The target was a DUF6933 domain-containing protein from Bacillales, possibly a single domain of it, with this sequence: MITISCTKKLFEVSSFIEEQNDESIDELFKWHANIFRLERKNNLIVINNKTRYGFILFGVKKEHFKRFNEIFINSLVENLRAEGVEDSIISKYVSRIDHIKFAKTNDRSVIGSMVDVVKMTEIIVGKFLPIKEMNIVELNKNNNKCPVVKLNIFPNDYMKETLNNYFGPADLKG

The starting design was a minibinder of 66 residues: MNFSEFLDYFSVYYLIKKGRVKSAIKFLERNYPEKQKYTLEEKIEIAKEFAEIVEKEGGISFEDFL

Here is the predicted structure of the unmutated complex.
Amino acid sequence: MITISCTKKLFEVSSFIEEQNDESIDELFKWHANIFRLERKNNLIVINNKTRYGFILFGVKKEHFKRFNEIFINSLVENLRAEGVEDSIISKYVSRIDHIKFAKTNDRSVIGSMVDVVKMTEIIVGKFLPIKEMNIVELNKNNNKCPVVKLNIFPNDYMKETLNNYFGPADLKG
Amino acid sequence: MNFSEFLDYFSVYYLIKKGRVKSAIKFLERNYPEKQKYTLEEKIEIAKEFAEIVEKEGGISFEDFL
């Protein structure tokens, strides 16, 4: 199970059903998400609670929210592969995603990270490149190389380290 | 300059304009490890040079961060 803590604006746009946050779930399986308008389209930012690893989805429509598990998993896999995470480890993380629970936002520091990523993206799109010319995987890789004030490790490095520790080749419970 | 290099320069620019100079230095040290040989003052000047390139290329003002 994965929990995504959504802003009020995201709940309104998506029609997601709000559920209670389960405090027993490891923060690695919890994310925050927000929606933002850019080029007259809805766009999504998602950031991991534990690692601050994140990614953007451009041009998200109502039909995508109805199949949100699919678009979330597909984007996550694409970005983790680009970071060099082994497919076997990605598959183990994804196998934990049988249901996505949507909850209220509960972490001001993660929200602050989302605001920074969105602001950077807004400036890039407004001053330099339209969304259609954007290499989204490269944008996400760059965002994950950016230091977070409260962390001593970069989000891409922290996500890779954490996934390897959880699911790495020494997972010999058999 | 390719898109990946532009993004690196833009990230340094953004951090400098937010007043997050130590974060800009961390970015430089991690992503350009050959720059670790420079003094702190030299790294600050390198980060400011990255920011100036972005300002010239894009016409960006400080108000874009407010």

The site combined helices and loops of the target. It included a hydrophobic stretch formed by Met120, Ile123, Ile124 and Phe128, a loop carrying Cys146 and Pro147, and polar residues such as Asp116, Asn142, Lys145 and Asp157. The binder met it mainly with its first two helices and its C-terminal loop. Every residue numbered above 66 belongs to the target.

All structures and all gains or losses in binding were computed, and none was checked by experiment. Each mutant was made from the best design so far, the incumbent, and compared with it.

The first substitution was Arg30Lys, in the binder's second helix, where arginine lay against the target's Phe154 and formed a salt bridge with Asp157. The modelled interface was essentially unchanged, and the starting design stayed the incumbent. Lysine kept both interactions, suggesting that either long, positively charged side chain could do the job.

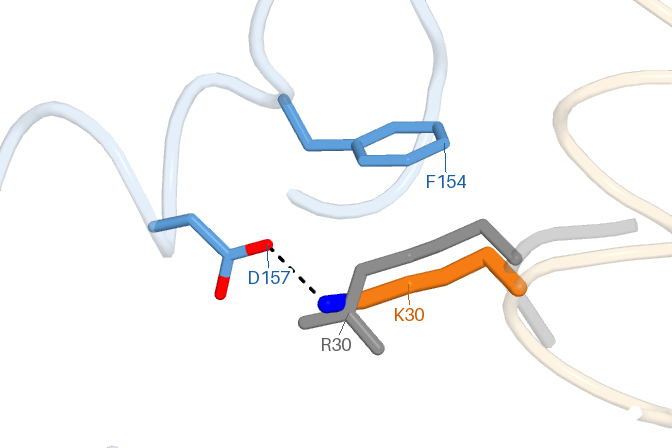
Arg30Lys beside the target's Phe154 and Asp157, with the old side chain gray, the new one orange and target residues blue, as in all the close-ups. Throughout, dashed lines are the polar contacts of just the one model drawn; only those that persist from model to model count as bonds in the text.

Arg30Ser put a small, neutral residue in place of the same arginine, the partner of Phe154 and Asp157. The calculation disfavored it. Serine still touched Phe154, but the salt bridge was gone, which probably accounted for the difference from lysine.

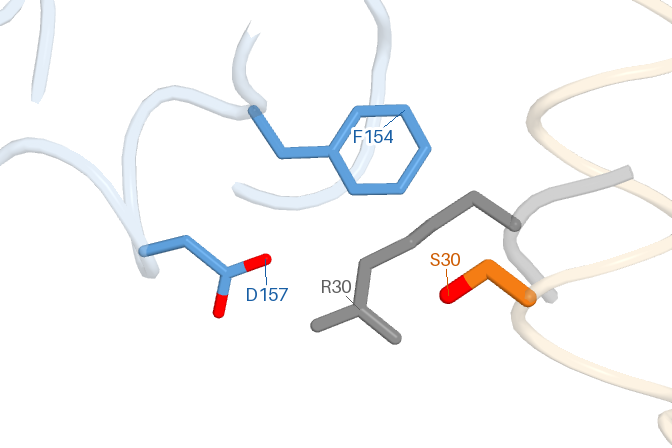
Arg30Ser with the target's Phe154 and Asp157.

In the binder's C-terminal loop, Ile60 rested on the target's Ile123, Lys127 and Phe128. With Ile60Leu, the modelled interface improved, and this mutant became the incumbent. Leucine touched the same residues, so the contacts alone did not explain the gain. Moving the branch one carbon farther from the backbone may have given a more comfortable fit.

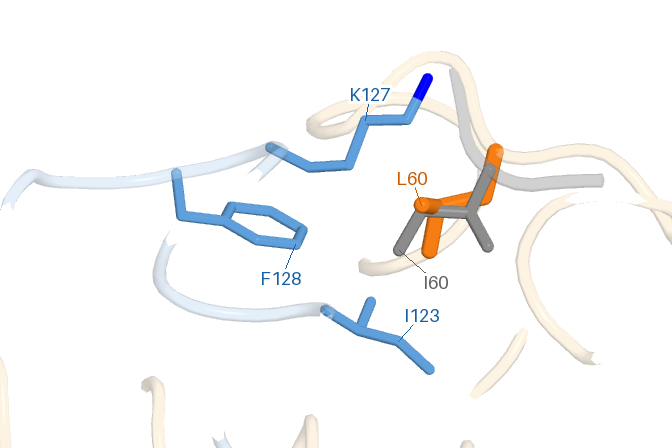
Ile60Leu with the target's Ile123, Lys127 and Phe128.

Ser23Arg lengthened a second-helix residue that sat against the target's Pro147. It was expected to reduce affinity sharply. No reliable bound arrangement emerged, so there were no new contacts to interpret. A long, charged side chain may have been difficult to accommodate so close to the target's loop.

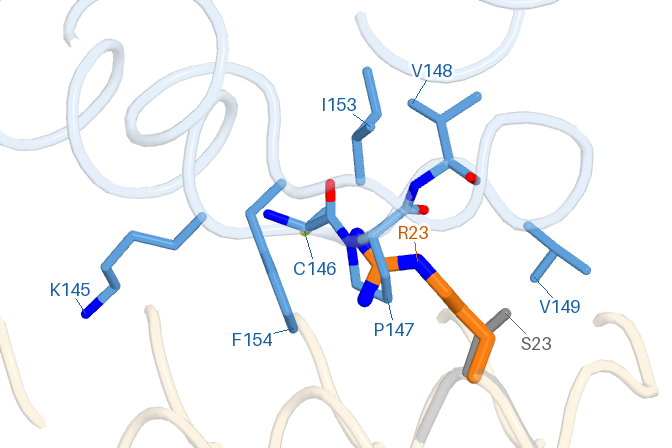
Ser23Arg laid onto the earlier design's pose, with the target's Lys145 through Val149, Ile153 and Phe154.

Tyr14, in the binder's first helix, hydrogen-bonded to the target's Asp116 and packed against Asp116, Lys119 and Met120. The Tyr14Lys mutant was strongly disfavored by the calculation, which could not place it on the target with confidence. Lysine might in principle pair with aspartate, but it presumably could not replace the ring's broad packing surface.

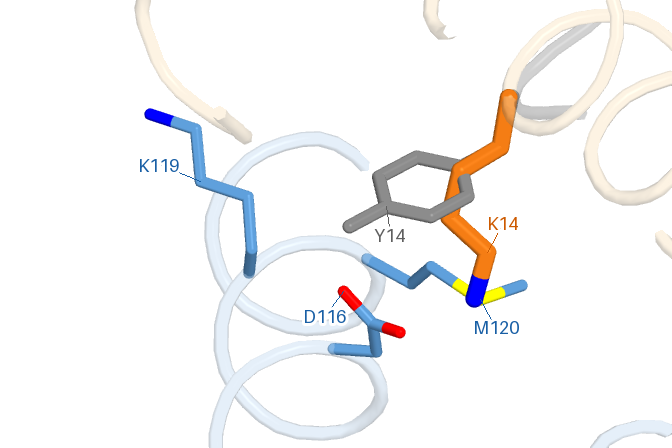
Tyr14Lys laid onto the earlier design's pose, with the target's Asp116, Lys119 and Met120.

Tyr14Glu brought the opposite charge to that spot among Asp116, Lys119 and Met120. The modelled interface deteriorated badly, again with no dependable pose. Glutamate could have repelled Asp116, but since both charges fared poorly, loss of the tyrosine itself was the simpler explanation.

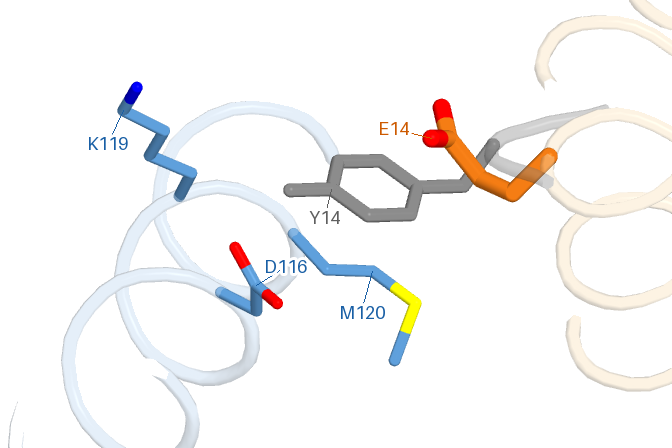
Tyr14Glu with the target's Asp116, Lys119 and Met120.

Ser23Lys returned to the serine beside the target's Pro147. The calculation disfavored this mutant, though less than the arginine version. Lysine kept the Pro147 contact and hydrogen-bonded to the backbone of Val148 and Leu151, while the binder's Arg20 lost its hydrogen bond to the backbone of Pro147. A long side chain here seemed to disturb the fit around the loop by more than its new bonds repaid.

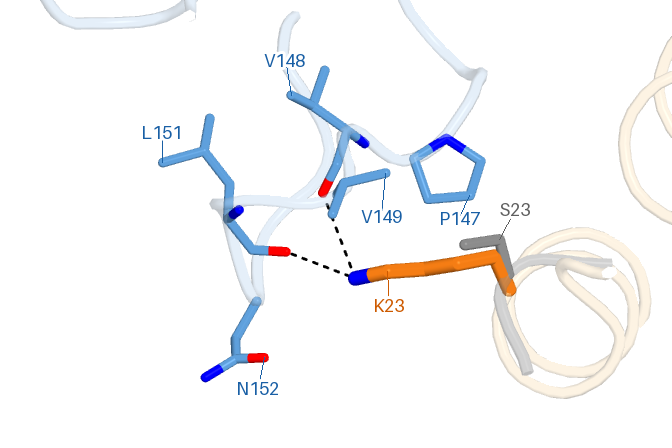
Ser23Lys with the target's Pro147, Val148, Val149, Leu151 and Asn152.

Glu57Asp shortened a residue in the binder's fourth helix that only grazed the target's Phe128. A large drop in affinity was predicted. Aspartate made no consistent contact with the target, and the binder's Asp64 lost a backbone hydrogen bond to Lys119. So faint an original contact hardly explained the size of the effect. Aspartate is less suited to helices and may have unsettled this end of the binder.

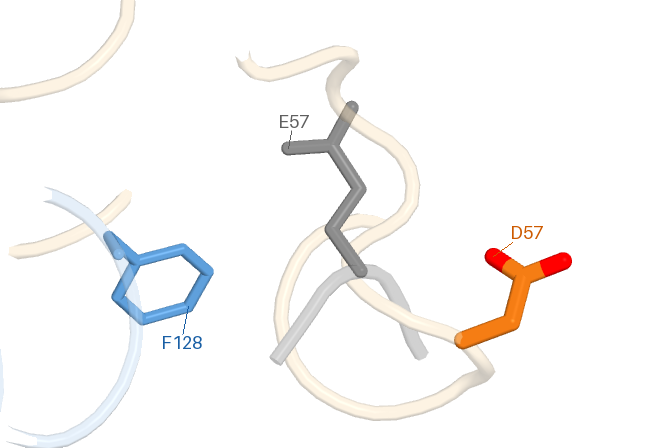
Glu57Asp with the target's Phe128.

Leu7, in the first helix, packed against the target's Leu139 and Asn142 and made a backbone hydrogen bond with Asn142. On the substitution Leu7Phe, the modelled interface deteriorated markedly. The ring kept those interactions and also reached Ile124, Met134 and Glu138. However, the binder's Phe3 lost Met134 and Glu138, and Arg20 lost its bond to Pro147. The larger residue apparently gained its contacts at a neighbor's expense.

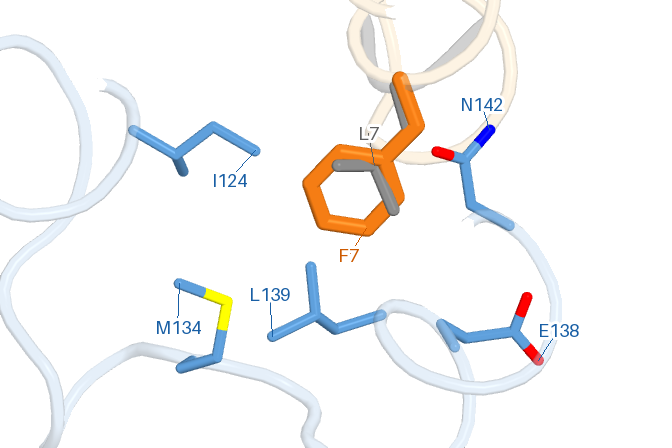
Leu7Phe with the target's Ile124, Met134, Glu138, Leu139 and Asn142.

Phe27His changed the second-helix ring that covered the target's Lys145, Cys146 and Pro147. The calculation weighed heavily against it and found no trustworthy pose. Histidine is also aromatic, but it is smaller and more polar, and was probably a poor match for proline and the hydrocarbon part of lysine.

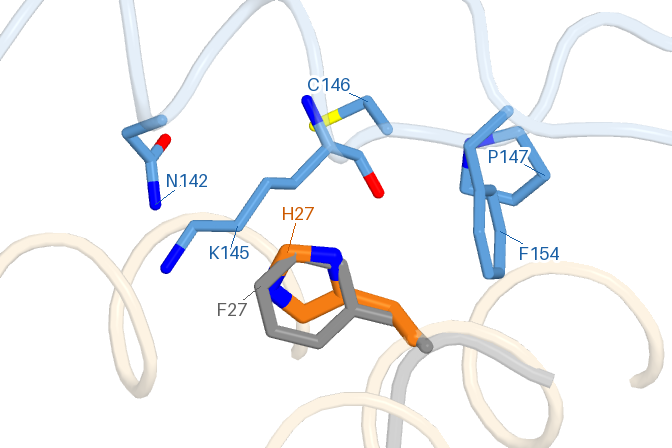
Phe27His with the target's Asn142, Lys145, Cys146, Pro147 and Phe154.

Leu7Glu placed an acid where leucine had met the target's Leu139 and Asn142. This was expected to reduce affinity greatly. Glutamate kept the Asn142 interactions but lost Leu139 and came close to the like-charged Glu138. The binder's Phe3 also let go of Asn135 and Glu138, and Phe6 of Ile124. Repulsion likely compounded the loss of a well-fitted hydrophobic side chain.

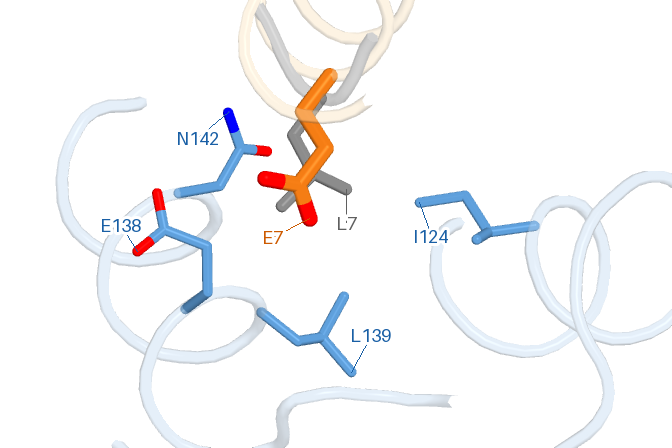
Leu7Glu with the target's Ile124, Glu138, Leu139 and Asn142.

Lys26, in the second helix, brushed the target's Pro147, Asn152 and Phe154. With Lys26Gln, the modelled interface deteriorated. Glutamine settled against Pro147, and the contacts offered no clear reason for the decline, although the lysine's length or charge may have mattered.

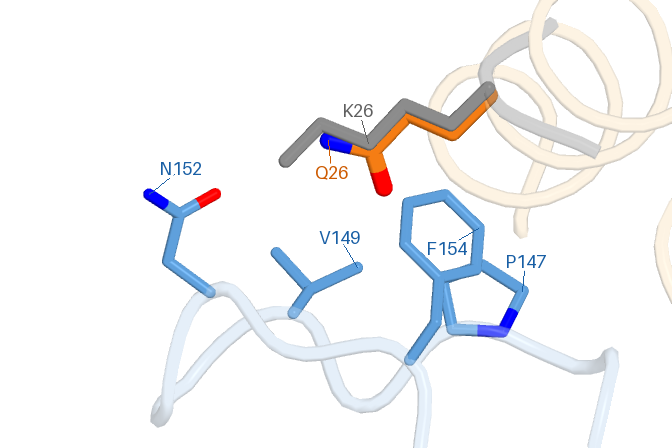
Lys26Gln with the target's Pro147, Val149, Asn152 and Phe154.

Leu15Phe enlarged a first-helix residue that made only glancing contact with the target's Pro147. It was expected to enhance affinity, and the mutant became the incumbent, carrying Leu60 with it. Phenylalanine packed against both Cys146 and Pro147, and elsewhere the binder's Val54 came into contact with Phe128. The flat ring probably filled space that leucine had left open, and aromatic faces often pair well with proline.

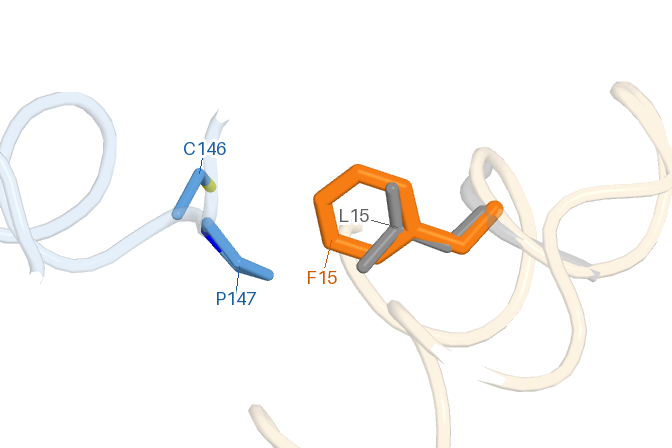
Leu15Phe with the target's Cys146 and Pro147.

Tyr14Ala cut back to a methyl group the tyrosine that engaged the target's Asp116, Lys119 and Met120. The modelled interface deteriorated severely. Alanine touched only Met120. The binder's Phe65 gained contact with Ile123, but Arg20 lost its salt bridge to Asp116, Asn31 its hydrogen bond to Lys145, and Val54 its contact with Phe128. With no charge introduced, this pointed to the missing ring and hydroxyl as the cause.

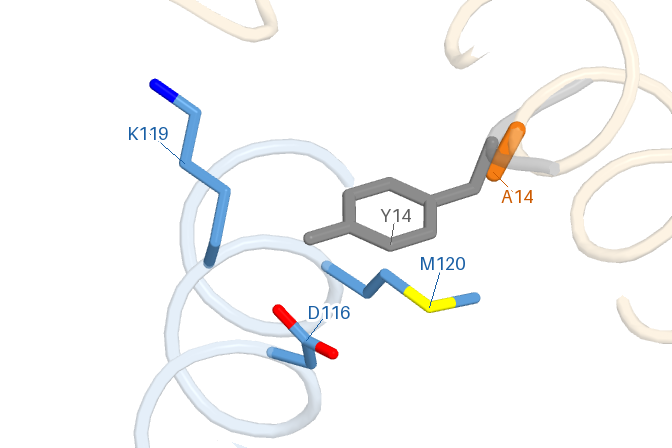
Tyr14Ala with the target's Asp116, Lys119 and Met120.

Phe15Trp further enlarged the binder's new ring against Cys146 and Pro147. The calculation strongly disfavored it. Tryptophan touched Asp116 and Cys146 but no longer Pro147. Despite some gains at the binder's Leu7 and Tyr14, the hydrogen bonds from Arg20 to Pro147 and from Arg30 to Asn156 disappeared, as did Val54's contact with Phe128. The space seemed to suit phenylalanine's size and no more.

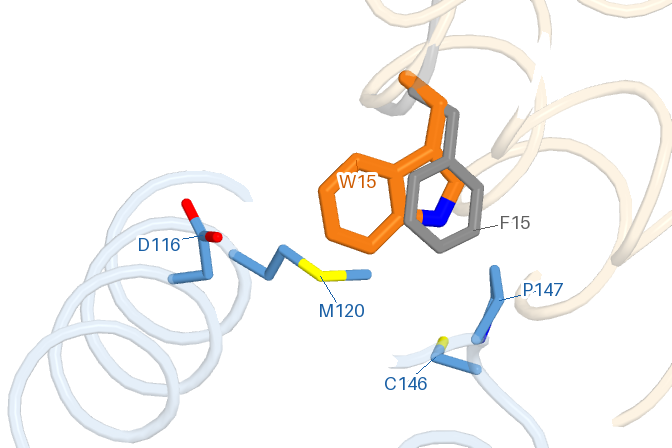
Phe15Trp with the target's Asp116, Met120, Cys146 and Pro147.

By now the binder's Arg30 hydrogen-bonded to the target's Asn156 as well as engaging Phe154 and Asp157. Arg30Trp was expected to reduce affinity substantially. Tryptophan lay against Phe154 and Asp157 without either polar interaction, and Arg20 lost its bond to Pro147, although Phe65 gained Ile123. As with serine, the positive charge was missing, and rigid bulk may have added to the cost.

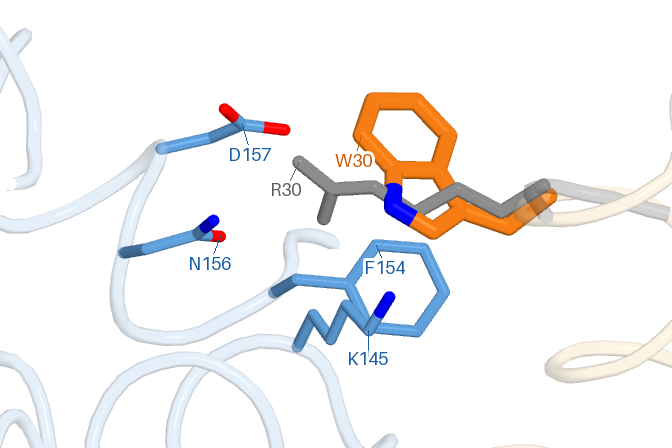
Arg30Trp with the target's Lys145, Phe154, Asn156 and Asp157.

Gly58Ser added a side chain in the fourth helix, where glycine lay just within reach of the target's Lys127 and Phe128. The calculation disfavored the mutant. Serine packed against Phe128 and the binder's Phe65 met Ile123, but Arg20, Arg30 and Asn31 lost their hydrogen bonds to Pro147, Asn156 and Lys145, respectively. Even this small addition may have nudged the binder out of position.

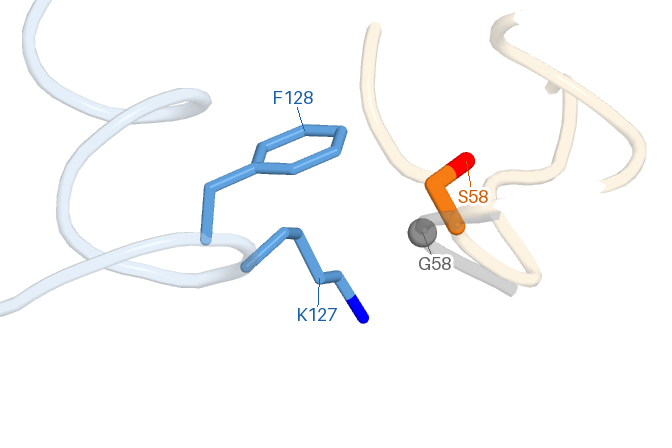
Gly58Ser with the target's Lys127 and Phe128.

Tyr14Arg put a flat, positively charged group in place of the ring beside Asp116, Lys119 and Met120. The modelled interface deteriorated steeply. Arginine touched only Met120, forming no salt bridge with Asp116, and the binder shifted on the target. Arg30 and Asn31 lost their hydrogen bonds, and Val54 left Phe128. Like the other replacements, this suggested that tyrosine's combination of packing and hydrogen bonding helped hold the pose.

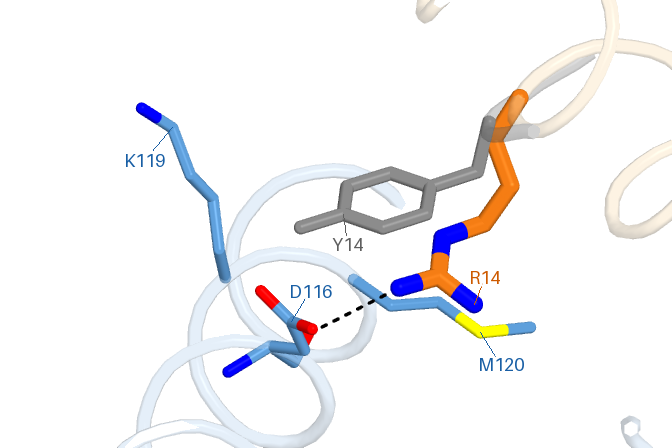
Tyr14Arg with the target's Asp116, Lys119 and Met120.

Leu7Lys introduced a positive charge where leucine packed against the target's Leu139 and Asn142. Affinity was predicted to fall a long way. Lysine kept those contacts, reached Ile124 and hydrogen-bonded to Asn142 and Asn143, and the binder's Phe3, Asp8 and Phe65 made new contacts too. Yet Phe3 lost Asn135, and Arg20 and Asn31 lost their hydrogen bonds. Burying a charge was probably costly, and all the variants here suggested a space matched to leucine in both size and hydrophobicity.

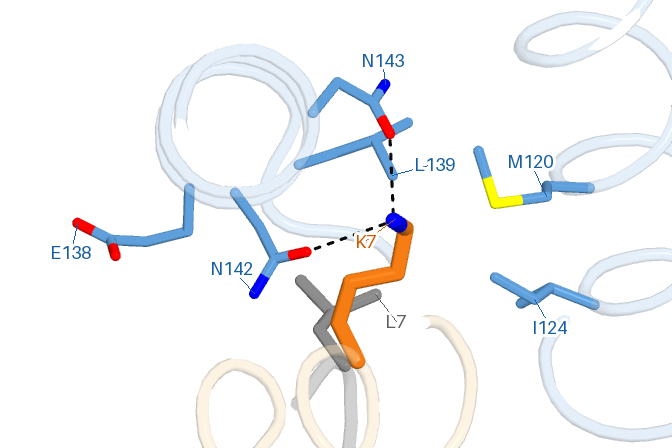
Leu7Lys with the target's Met120, Ile124, Glu138, Leu139, Asn142 and Asn143.

The best design overall carried Ile60Leu and Leu15Phe. The calculation favored it strongly over the start and modelled its interface with confidence. Its sequence was: MNFSEFLDYFSVYYFIKKGRVKSAIKFLERNYPEKQKYTLEEKIEIAKEFAEIVEKEGGLSFEDFL

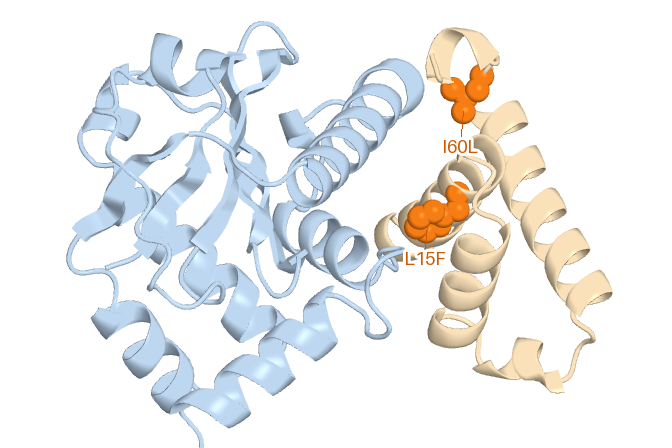
The whole final complex, with the target pale blue, the binder pale orange and the side chains that differ from the start as orange spheres.

For this target, the predictions favored closely fitted hydrophobic side chains on the binder: leucine at 7 against Leu139, leucine at 60 against Ile123, Lys127 and Phe128, and phenylalanines at 15 and 27 over Cys146 and Pro147. The binder's Phe3, Phe6 and Phe10 supplied further packing, though they were never varied. Among the polar contacts, the predictions favored tyrosine at 14, bonded to Asp116 and resting on Met120, and arginine or lysine at 30, facing Asp157. They also favored keeping Ser23 and Gly58 small and, for less evident reasons, retaining Lys26 and Glu57.

The changes they advised against were charges at 7 or 14, a more polar ring at 27, long basic residues at 23, and oversized rings at 7, 15 or 30. Added contacts at one position often came with losses elsewhere, especially of the hydrogen bond from the binder's Arg20 to the target's Pro147 backbone. What the predictions favored was a modest, conservative change that preserved the surrounding interactions.